The target was a group 2 family glycosyl transferase from Bacillaceae, possibly a single domain of the protein.

Target sequence: MKTRIERTEEVVDQLPLVSVLIPTYNRPRFFEEALCSVLEQTYPNIEIIVGDDSTNDETEKVLQKYLCDHSNIIYIKNSSTLGQFENALMLFHEANGEYINFFNG

Starting nanobody, numbered sequentially along the chain: QVQLQESGGGLVQPGGSLRLSCAASGRNARIGALGWFRQAPGKGREFVASIRKSGSYIDYTDSVKGRFTISRDNAKNTMYLQMNNLKPEDTATYYCARANIVRYDGDEEDYTHWGQGTQVTVSS

Co-folded model of the target and the binder:
């Protein structure tokens, strides 16, 4: 019989890490829908890395309300628009997961 | 939760060198950007340097360029700051920090996790 909290960091760390990579460009509402879909998933060992190619800060504003509750979300604002291929390549290089899932936002 | 622990501070003469380390541990400690900040007595905390996991995006404040080198050992999840040619104005408490929001500027508000600091004192 286990006497500890139902799930611990040690148990979660034994599962393969999945990197969920979300490239996005000037679509804050679609981005939020994609993010919420990922956050509803029950697999516990995930990292979420957002690559924002947008020309304004509207996607960042949407994301702010999730950051304090989700330490596994990293938001990267590109200093200039990289384009779809280069943004995805950048996200791939930042990923630590054994499995990679691109999730367009 | 991400936890950060600095080490390597000390007392050194002007022109000397020190190497600071920041060990990151806990869930999700490997992702995002890591950075160094410093705070001299009576002053605000200022950005020193930052590095992403990929190592392709390194930034320094102007006053340390050419003297300080940031690096990262991803296998040990440890960040380093090699500080050469130290000057009295480098005297400060040095903090490592981890950012959830990564931009090419060094905005303190983007860093959500902080270590406790290590003291660097440069005096003759």
């Amino acid at each position: 019989m286990k006497t500890r909290i139902e799930r611990t960091e040690e148990v979660v760390d034994q599962l393969p890490l999945v990197s969920v990579l979300i490239p996005t460009y000037n679509r804050p509402r679609f981005f939020e829908e994609a993010l919420c879909s990922v956050l509803e998933q029950t697999y516990p060992n995930i990292e979420i890395i957002v690559g924002d190619d947008s020309t304004n800060d509207e996607t960042e504003k949407v994301l702010q309300k999730y950051l304090c509750d989700h330490s596994n979300i990293i938001y990267i604002k590109n200093s200039s628009t990289l384009g779809q291929f280069e943004n995805a390549l950048m996200l791939f290089h930042e990923a630590n997961g054994e499995y990679i899932n691109f999730f367009n936002g | 939760q991400v936890q950060l622990q600095e080490s390597g501070g000390g007392l050194v003469q002007p022109g000397g060198s020190l190497r600071l380390s920041c060990a990151a541990s806990g869930r999700n400690a490997r992702i995002g950007a890591l950075g160094w900040f410093r705070q001299a007595p009576g002053k605000g905390r200022e950005f020193v340097a930052s590095i992403r996991k990929s190592g392709s995006y390194i930034d320094y404040t102007d006053s340390v360029k050419g003297r300080f080198t940031i690096s990262r050992d991803n296998a040990k999840n440890t960040m380093y700051l090699q500080m050469n040619n130290l000057k009295p104005e480098d005297t400060a408490t040095y903090y490592c920090a981890r950012a959830n929001i990564v931009r090419y500027d060094g905005d303190e508000e983007d860093y959500t996790h902080w270590g406790q600091g290590t003291q660097v004192t440069v005096s003759s």

Every structure and binding outcome described here was predicted by computation, and none was measured.

## Step 1: Ile31→Trp

Binder residue Ile31, in CDR1, lay against the target's Glu47, Asn72 and Ile74. The Ile31→Trp swap compromised predicted affinity, and the starting design remained the incumbent. The variant could not be placed reliably on the target, perhaps because the rigid indole was too large for the site.

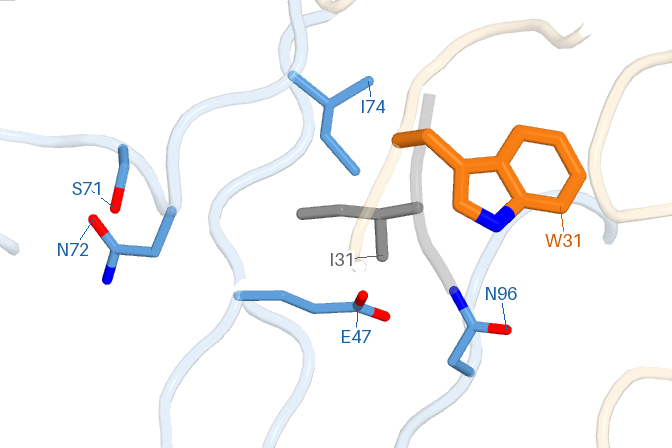
Ile31→Trp near Glu47, Asn72 and Ile74, with the old side chain in gray, the new one in orange and target residues in blue. Only one of the repeated predictions is pictured each time, with dashes for its possible hydrogen bonds; the text counts only contacts that most of the models share.

## Step 2: Ile31→Tyr, Arg52→Ile and Val102→Ile

Alongside Ile31, this step changed Arg52 in CDR2, which touched the target's Ile76 and formed a salt bridge with Glu94. It also changed Val102 in CDR3, which rested on Ile76 and made backbone hydrogen bonds with the target's Tyr75 and Lys77. The predicted consequence for complex formation was a loss, and the swaps were discarded. No dependable binding mode emerged. Crowding at position 31 or removal of the salt bridge could have been responsible, but their effects could not be separated.

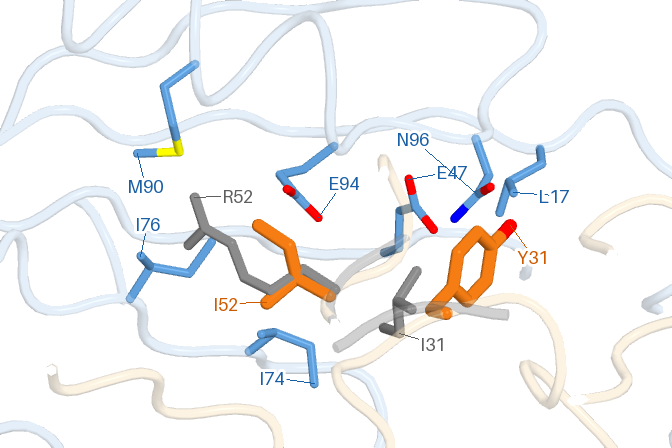
Ile31→Tyr and Arg52→Ile, overlaid on the earlier design's pose, near the target's Glu47, Ile74, Ile76 and Glu94.

## Step 3: Lys53→His, Ala99→Leu and Ile101→Tyr

Lys53 in CDR2 touched the target's Glu94 and Asn96 and hydrogen-bonded to the backbone of Ala95. In CDR3, Ala99 grazed the target's Ile74, while Ile101 sat against Leu67 and Tyr75. Applied together, the swaps yielded a far looser binder in the prediction and were dropped. The pose was uncertain. Larger CDR3 side chains may have obstructed the approach, and histidine lacks lysine's reach and dependable charge.

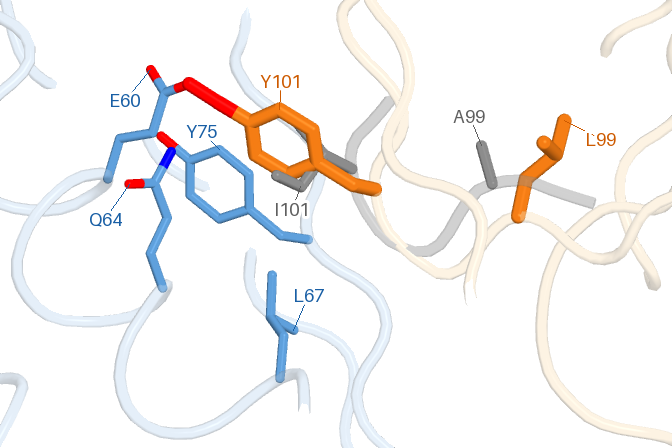
Ala99→Leu and Ile101→Tyr, with the target's Glu60, Gln64, Leu67 and Tyr75.

## Step 4: Arg52→Gly

This swap removed the binder side chain that touched Ile76 and paired with Glu94 on a target helix. With Arg52→Gly, the nanobody was predicted to bind far less readily, so arginine stayed. No credible complex was obtained. Because the swap was made alone, it suggested that the arginine's charge and packing helped anchor CDR2, although glycine may also have loosened the loop.

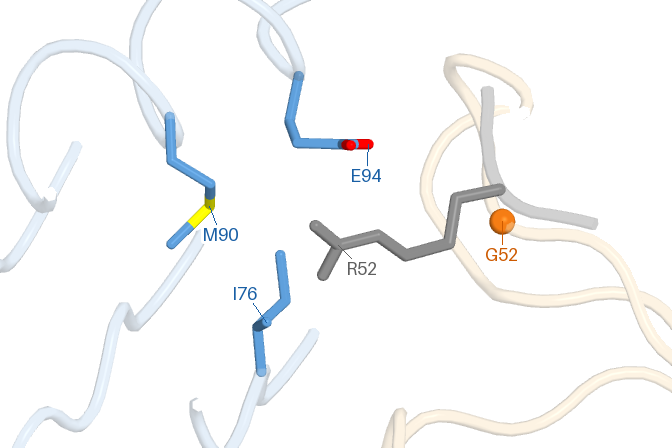
Arg52→Gly beside the target's Ile76, Met90 and Glu94.

## Step 5: Ile31→Leu

The binder's Ile31, in contact with Glu47, Asn72 and Ile74, was exchanged for its isomer. In the model, the Ile31→Leu variant seemed to bind more strongly, and it became the incumbent. Leucine kept those contacts and also reached the target's Ile49. Branching one carbon farther from the backbone probably let it settle into the hydrophobic patch on the target's strands without added bulk.

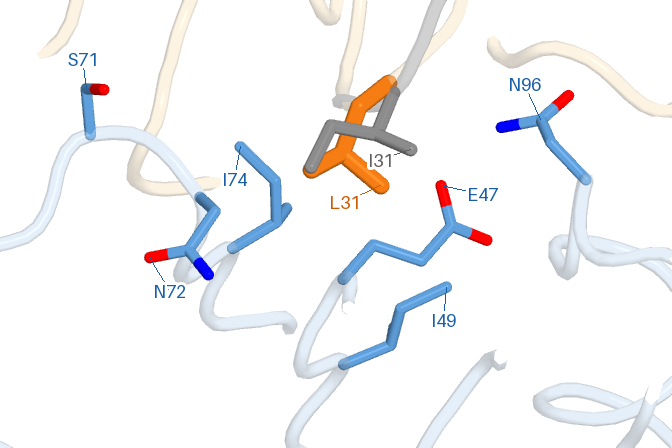
Ile31→Leu among the target's Glu47, Ile49, Asn72 and Ile74.

## Step 6: Asn28→Tyr and Asn100→Arg

Asn28 in CDR1 touched the target's Asn72. Asn100 in CDR3 lay against Ile74 and shared a backbone hydrogen bond with Tyr75. The computed verdict on the pair was improved binding, and both were carried forward.

The earlier contacts survived, and Tyr28 added a hydrogen bond to the backbone of the target's Ile46. Arg100 hydrogen-bonded to the backbone of Leu67, His70 and Ile73 and also leaned on Leu67 and Ser71. A guanidinium group is well suited to the carbonyls exposed where a helix gives way to a loop. Both longer side chains probably reached groups that asparagine could not, though neither swap was tested alone.

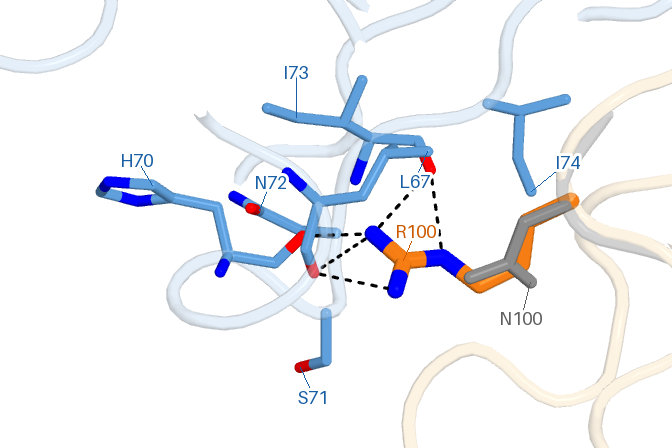
Asn100→Arg beside the target's Leu67, His70, Ser71, Ile73 and Ile74.

## Step 7: Asp107→Tyr

Asp107 in the binder's CDR3 had no persistent contact with the target. The Asp107→Tyr swap left predicted affinity essentially unchanged and was not adopted. Tyrosine found no partner either, so the position apparently lay outside the interface.

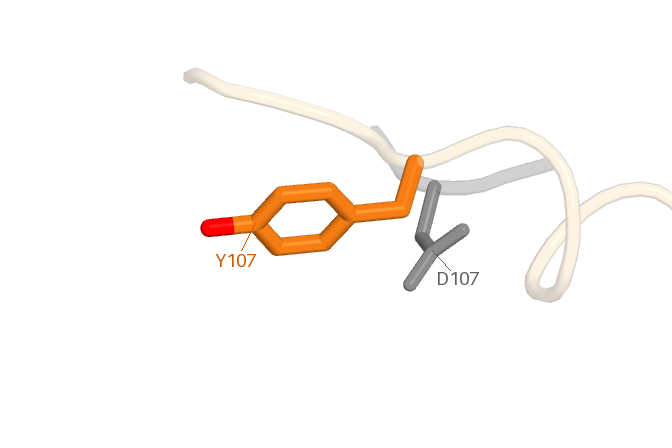
Asp107→Tyr, with no target residue near enough to be drawn.

## Step 8: Leu31→Lys and Ser54→Thr

Leu31 rested on the target's Glu47, Ile49 and Ile74, and Ser54 in CDR2 hydrogen-bonded to Glu94. The consequence of these swaps was a large predicted loss in complex formation, and the incumbent stood. The variant had no well-defined pose. Despite the nearby Glu47, lysine may have been poorly suited to a patch of isoleucines, or threonine's extra methyl group may have crowded CDR2.

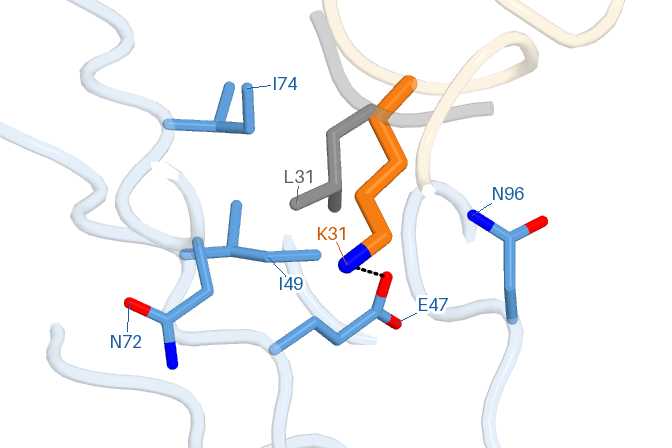
Leu31→Lys near the target's Glu47, Ile49 and Ile74.

## Step 9: Leu31→Tyr, Gly32→Ala and Ser54→Gly

The same binder residues were changed again, together with Gly32 in CDR1, which only brushed the target's Ile74. This combination yielded a much looser modelled binder and was set aside. Its placement on the target was unresolved. A large ring at position 31, reduced backbone freedom at 32 and loss of the hydroxyl that bonded to Glu94 were all plausible causes.

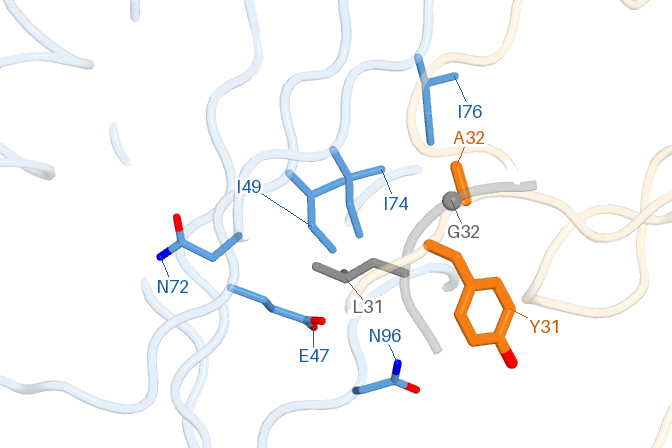
Leu31→Tyr and Gly32→Ala near the target's Glu47, Ile49, Ile74 and Ile76.

## Step 10: Arg30→Asn, Tyr104→Asp and Asp105→Ser

Arg30 in CDR1 touched the target's Asn96. In CDR3, Tyr104 lay against the target's Ser79, while Asp105 had no lasting contact. Carrying these swaps, the nanobody was predicted to bind more readily, and it became the incumbent.

Asn30 scarcely reached Asn96, and neither Asp104 nor Ser105 engaged the target consistently. Elsewhere, the binder's Ser54 gained a backbone hydrogen bond to Glu94. The loops may have seated slightly differently, but the contacts at the swapped positions did not explain the gain.

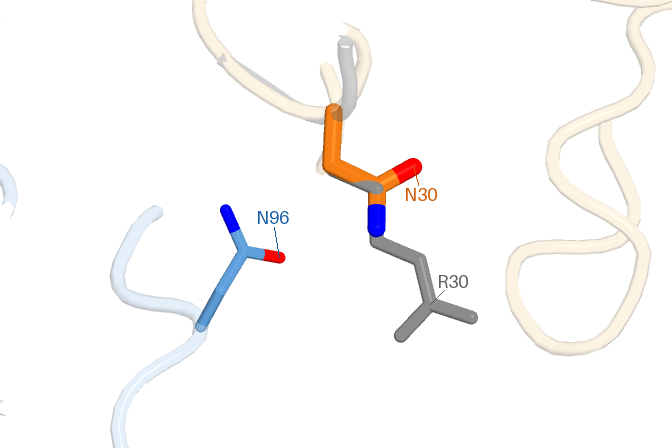
Arg30→Asn beside the target's Asn96.

## Step 11: Tyr28→Asn, Leu31→Pro and Arg100→Asn

Tyr28 and Arg100, both hydrogen-bonded to the target's backbone, reverted to asparagine, while proline replaced Leu31 on the patch around Ile49 and Ile74. The variant appeared to bind far less strongly in the prediction and was rejected.

Asn28 made no stable contact, and Pro31 touched only Ile74. Asn100 kept its backbone link to Tyr75 and bonded to the backbone of Ser71, but lacked arginine's wider network. The binder's Arg27 and Lys53 also lost their hydrogen bonds to the target's Pro44 and Ala95. Although Asp104 now touched Ser79, the shorter side chains seemed to have weakened the fit well beyond their own positions.

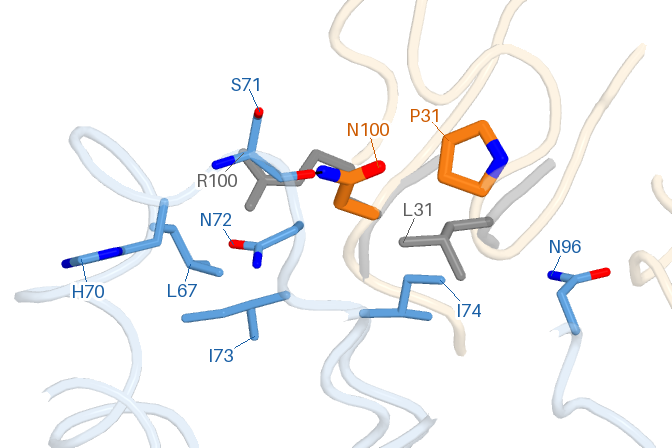
Arg100→Asn and Leu31→Pro, with the target's Leu67, His70, Ser71, Ile73 and Ile74.

## Step 12: Leu31→Ile, Ile101→Phe and Arg103→Asn

Besides restoring isoleucine at position 31, this step changed Ile101, which contacted the target's Leu67 and Tyr75, and Arg103 in CDR3, which formed a salt bridge with Glu60. The predicted verdict was greatly reduced binding, and the incumbent was retained.

Ile31 lost Ile49 and Asn72 while picking up Asn96, Phe101 traded Leu67 for Glu60, and Asn103 merely skimmed Lys77. Tyr28 gained some contact with Ile46. Step 5 had already favored leucine, and the missing salt bridge and altered CDR3 packing probably added to the cost.

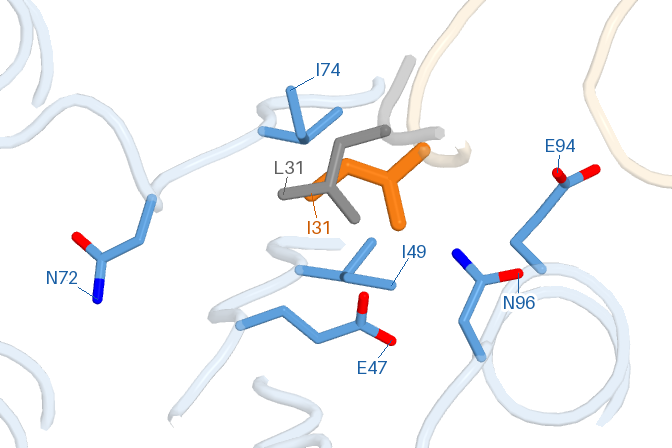
Leu31→Ile among the target's Glu47, Ile49, Ile74 and Asn96.

## Step 13: Leu31→Phe and Ser54→Leu

Leu31 contacted the target's Glu47, Ile49, Asn72 and Ile74, while Ser54 touched His93 and bonded to Glu94 through both side chain and backbone. The swaps compromised computed affinity and were not kept. Phe31 missed Ile49, and Leu54 retained His93 but no longer bonded to Glu94. Either loss could have outweighed the new contacts of the binder's Arg52 with Ile76 and Asp104 with Ser79.

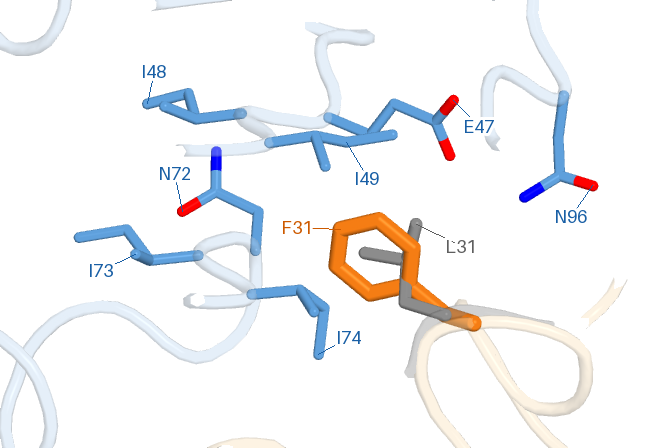
Leu31→Phe near the target's Glu47, Ile49, Asn72 and Ile74.

## Step 14: Arg98→Gly

Arg98 in CDR3 had hydrogen-bonded to the backbone of the target's Ser71 in the starting design, but in the incumbent it only grazed Ile74. For complex formation, Arg98→Gly brought a large predicted loss, and arginine was retained.

Gly98 did not engage the target, and CDR1 lost the contacts of Arg27 with Pro44, Tyr28 with Ile46 and Leu31 with Glu47. A new salt bridge from the binder's Lys53 to Glu47 did not compensate. Arg98 probably supported the shape of the binding loops, a role that its slight direct contact concealed.

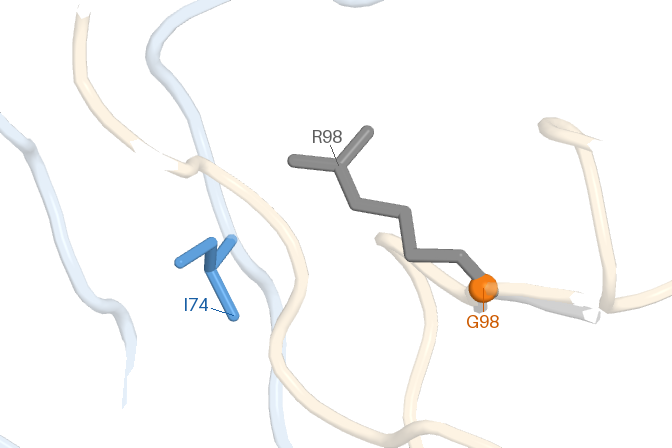
Arg98→Gly near the target's Ile74.

## Step 15: Leu31→Gln and Val102→Met

Leu31 occupied the patch including the target's Ile49, and Val102 lay on Ile76 while pairing with the backbone of Tyr75 and Lys77. Together, the swaps yielded a looser predicted binder and were discarded.

Gln31 hydrogen-bonded to Glu47 but gave up Ile49 and Asn72. Met102 kept valine's contacts and added Ile74. The binder's Tyr28 reached Ser71 and Asp104 bonded to Ser79, but Arg52 lost its salt bridge with Glu94. The added contacts were apparently worth less than that bridge and leucine's hydrophobic fit.

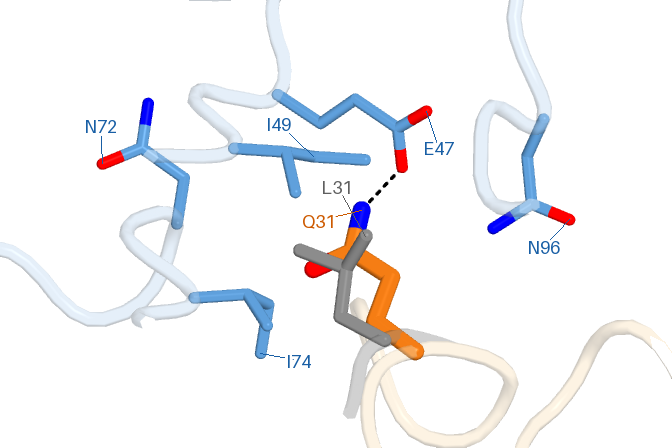
Leu31→Gln among the target's Glu47, Ile49, Asn72 and Ile74.

## Step 16: Val102→Thr

The binder's Val102, which paired with the target strand and rested on Ile76, was replaced by a polar residue of similar shape. With Val102→Thr, the nanobody was expected to bind less readily, and valine stayed. Threonine preserved the local contacts, although the distant bond from Arg27 to the target's Pro44 disappeared. The contacts offered no clear explanation, but a hydroxyl may have been less favorable than a methyl group against Ile76.

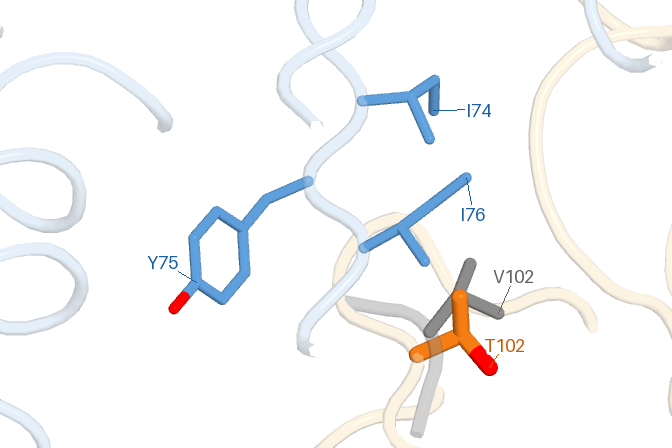
Val102→Thr beside the target's Ile74, Tyr75 and Ile76.

## What the predictions favored

The best design was the incumbent from step 10, carrying Asn28→Tyr, Arg30→Asn, Ile31→Leu, Asn100→Arg, Tyr104→Asp and Asp105→Ser. It was predicted to bind far better than the starting nanobody, with a confidently modelled interface.

Final sequence: QVQLQESGGGLVQPGGSLRLSCAASGRYANLGALGWFRQAPGKGREFVASIRKSGSYIDYTDSVKGRFTISRDNAKNTMYLQMNNLKPEDTATYYCARARIVRDSGDEEDYTHWGQGTQVTVSS

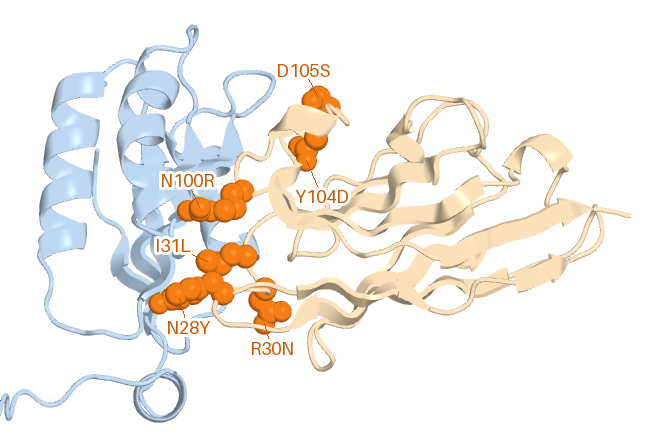
The final complex, with the target in pale blue, the binder in pale orange and side chains that differ from the start as orange spheres.

The predictions favored a CDR3 that paired backbone to backbone with the target's Tyr75 and Lys77. Around that pairing, Arg100 bonded to the backbone of Leu67, His70 and Ile73, aliphatic Ile101 and Val102 covered Leu67, Tyr75 and Ile76, and Arg103 met Glu60. In CDR1, leucine was preferred at position 31, where no other residue tried was seen to reach Ile49. It was accompanied by Tyr28 bonding to the Ile46 backbone and Arg27 pairing with Asp13. CDR2 held the region around Glu94 through the positive side chains of Arg52 and Lys53 and the small hydroxyl-bearing Ser54, with Tyr57 against Met90.

The models argued against glycine at binder positions 52 and 98, threonine at 102 and tryptophan at 31. Other aromatic, polar or proline residues at 31, and replacements of Ser54, also fared poorly, though only in combination with other swaps. Binder positions 30, 104, 105 and 107 appeared to need no firm contact with the target.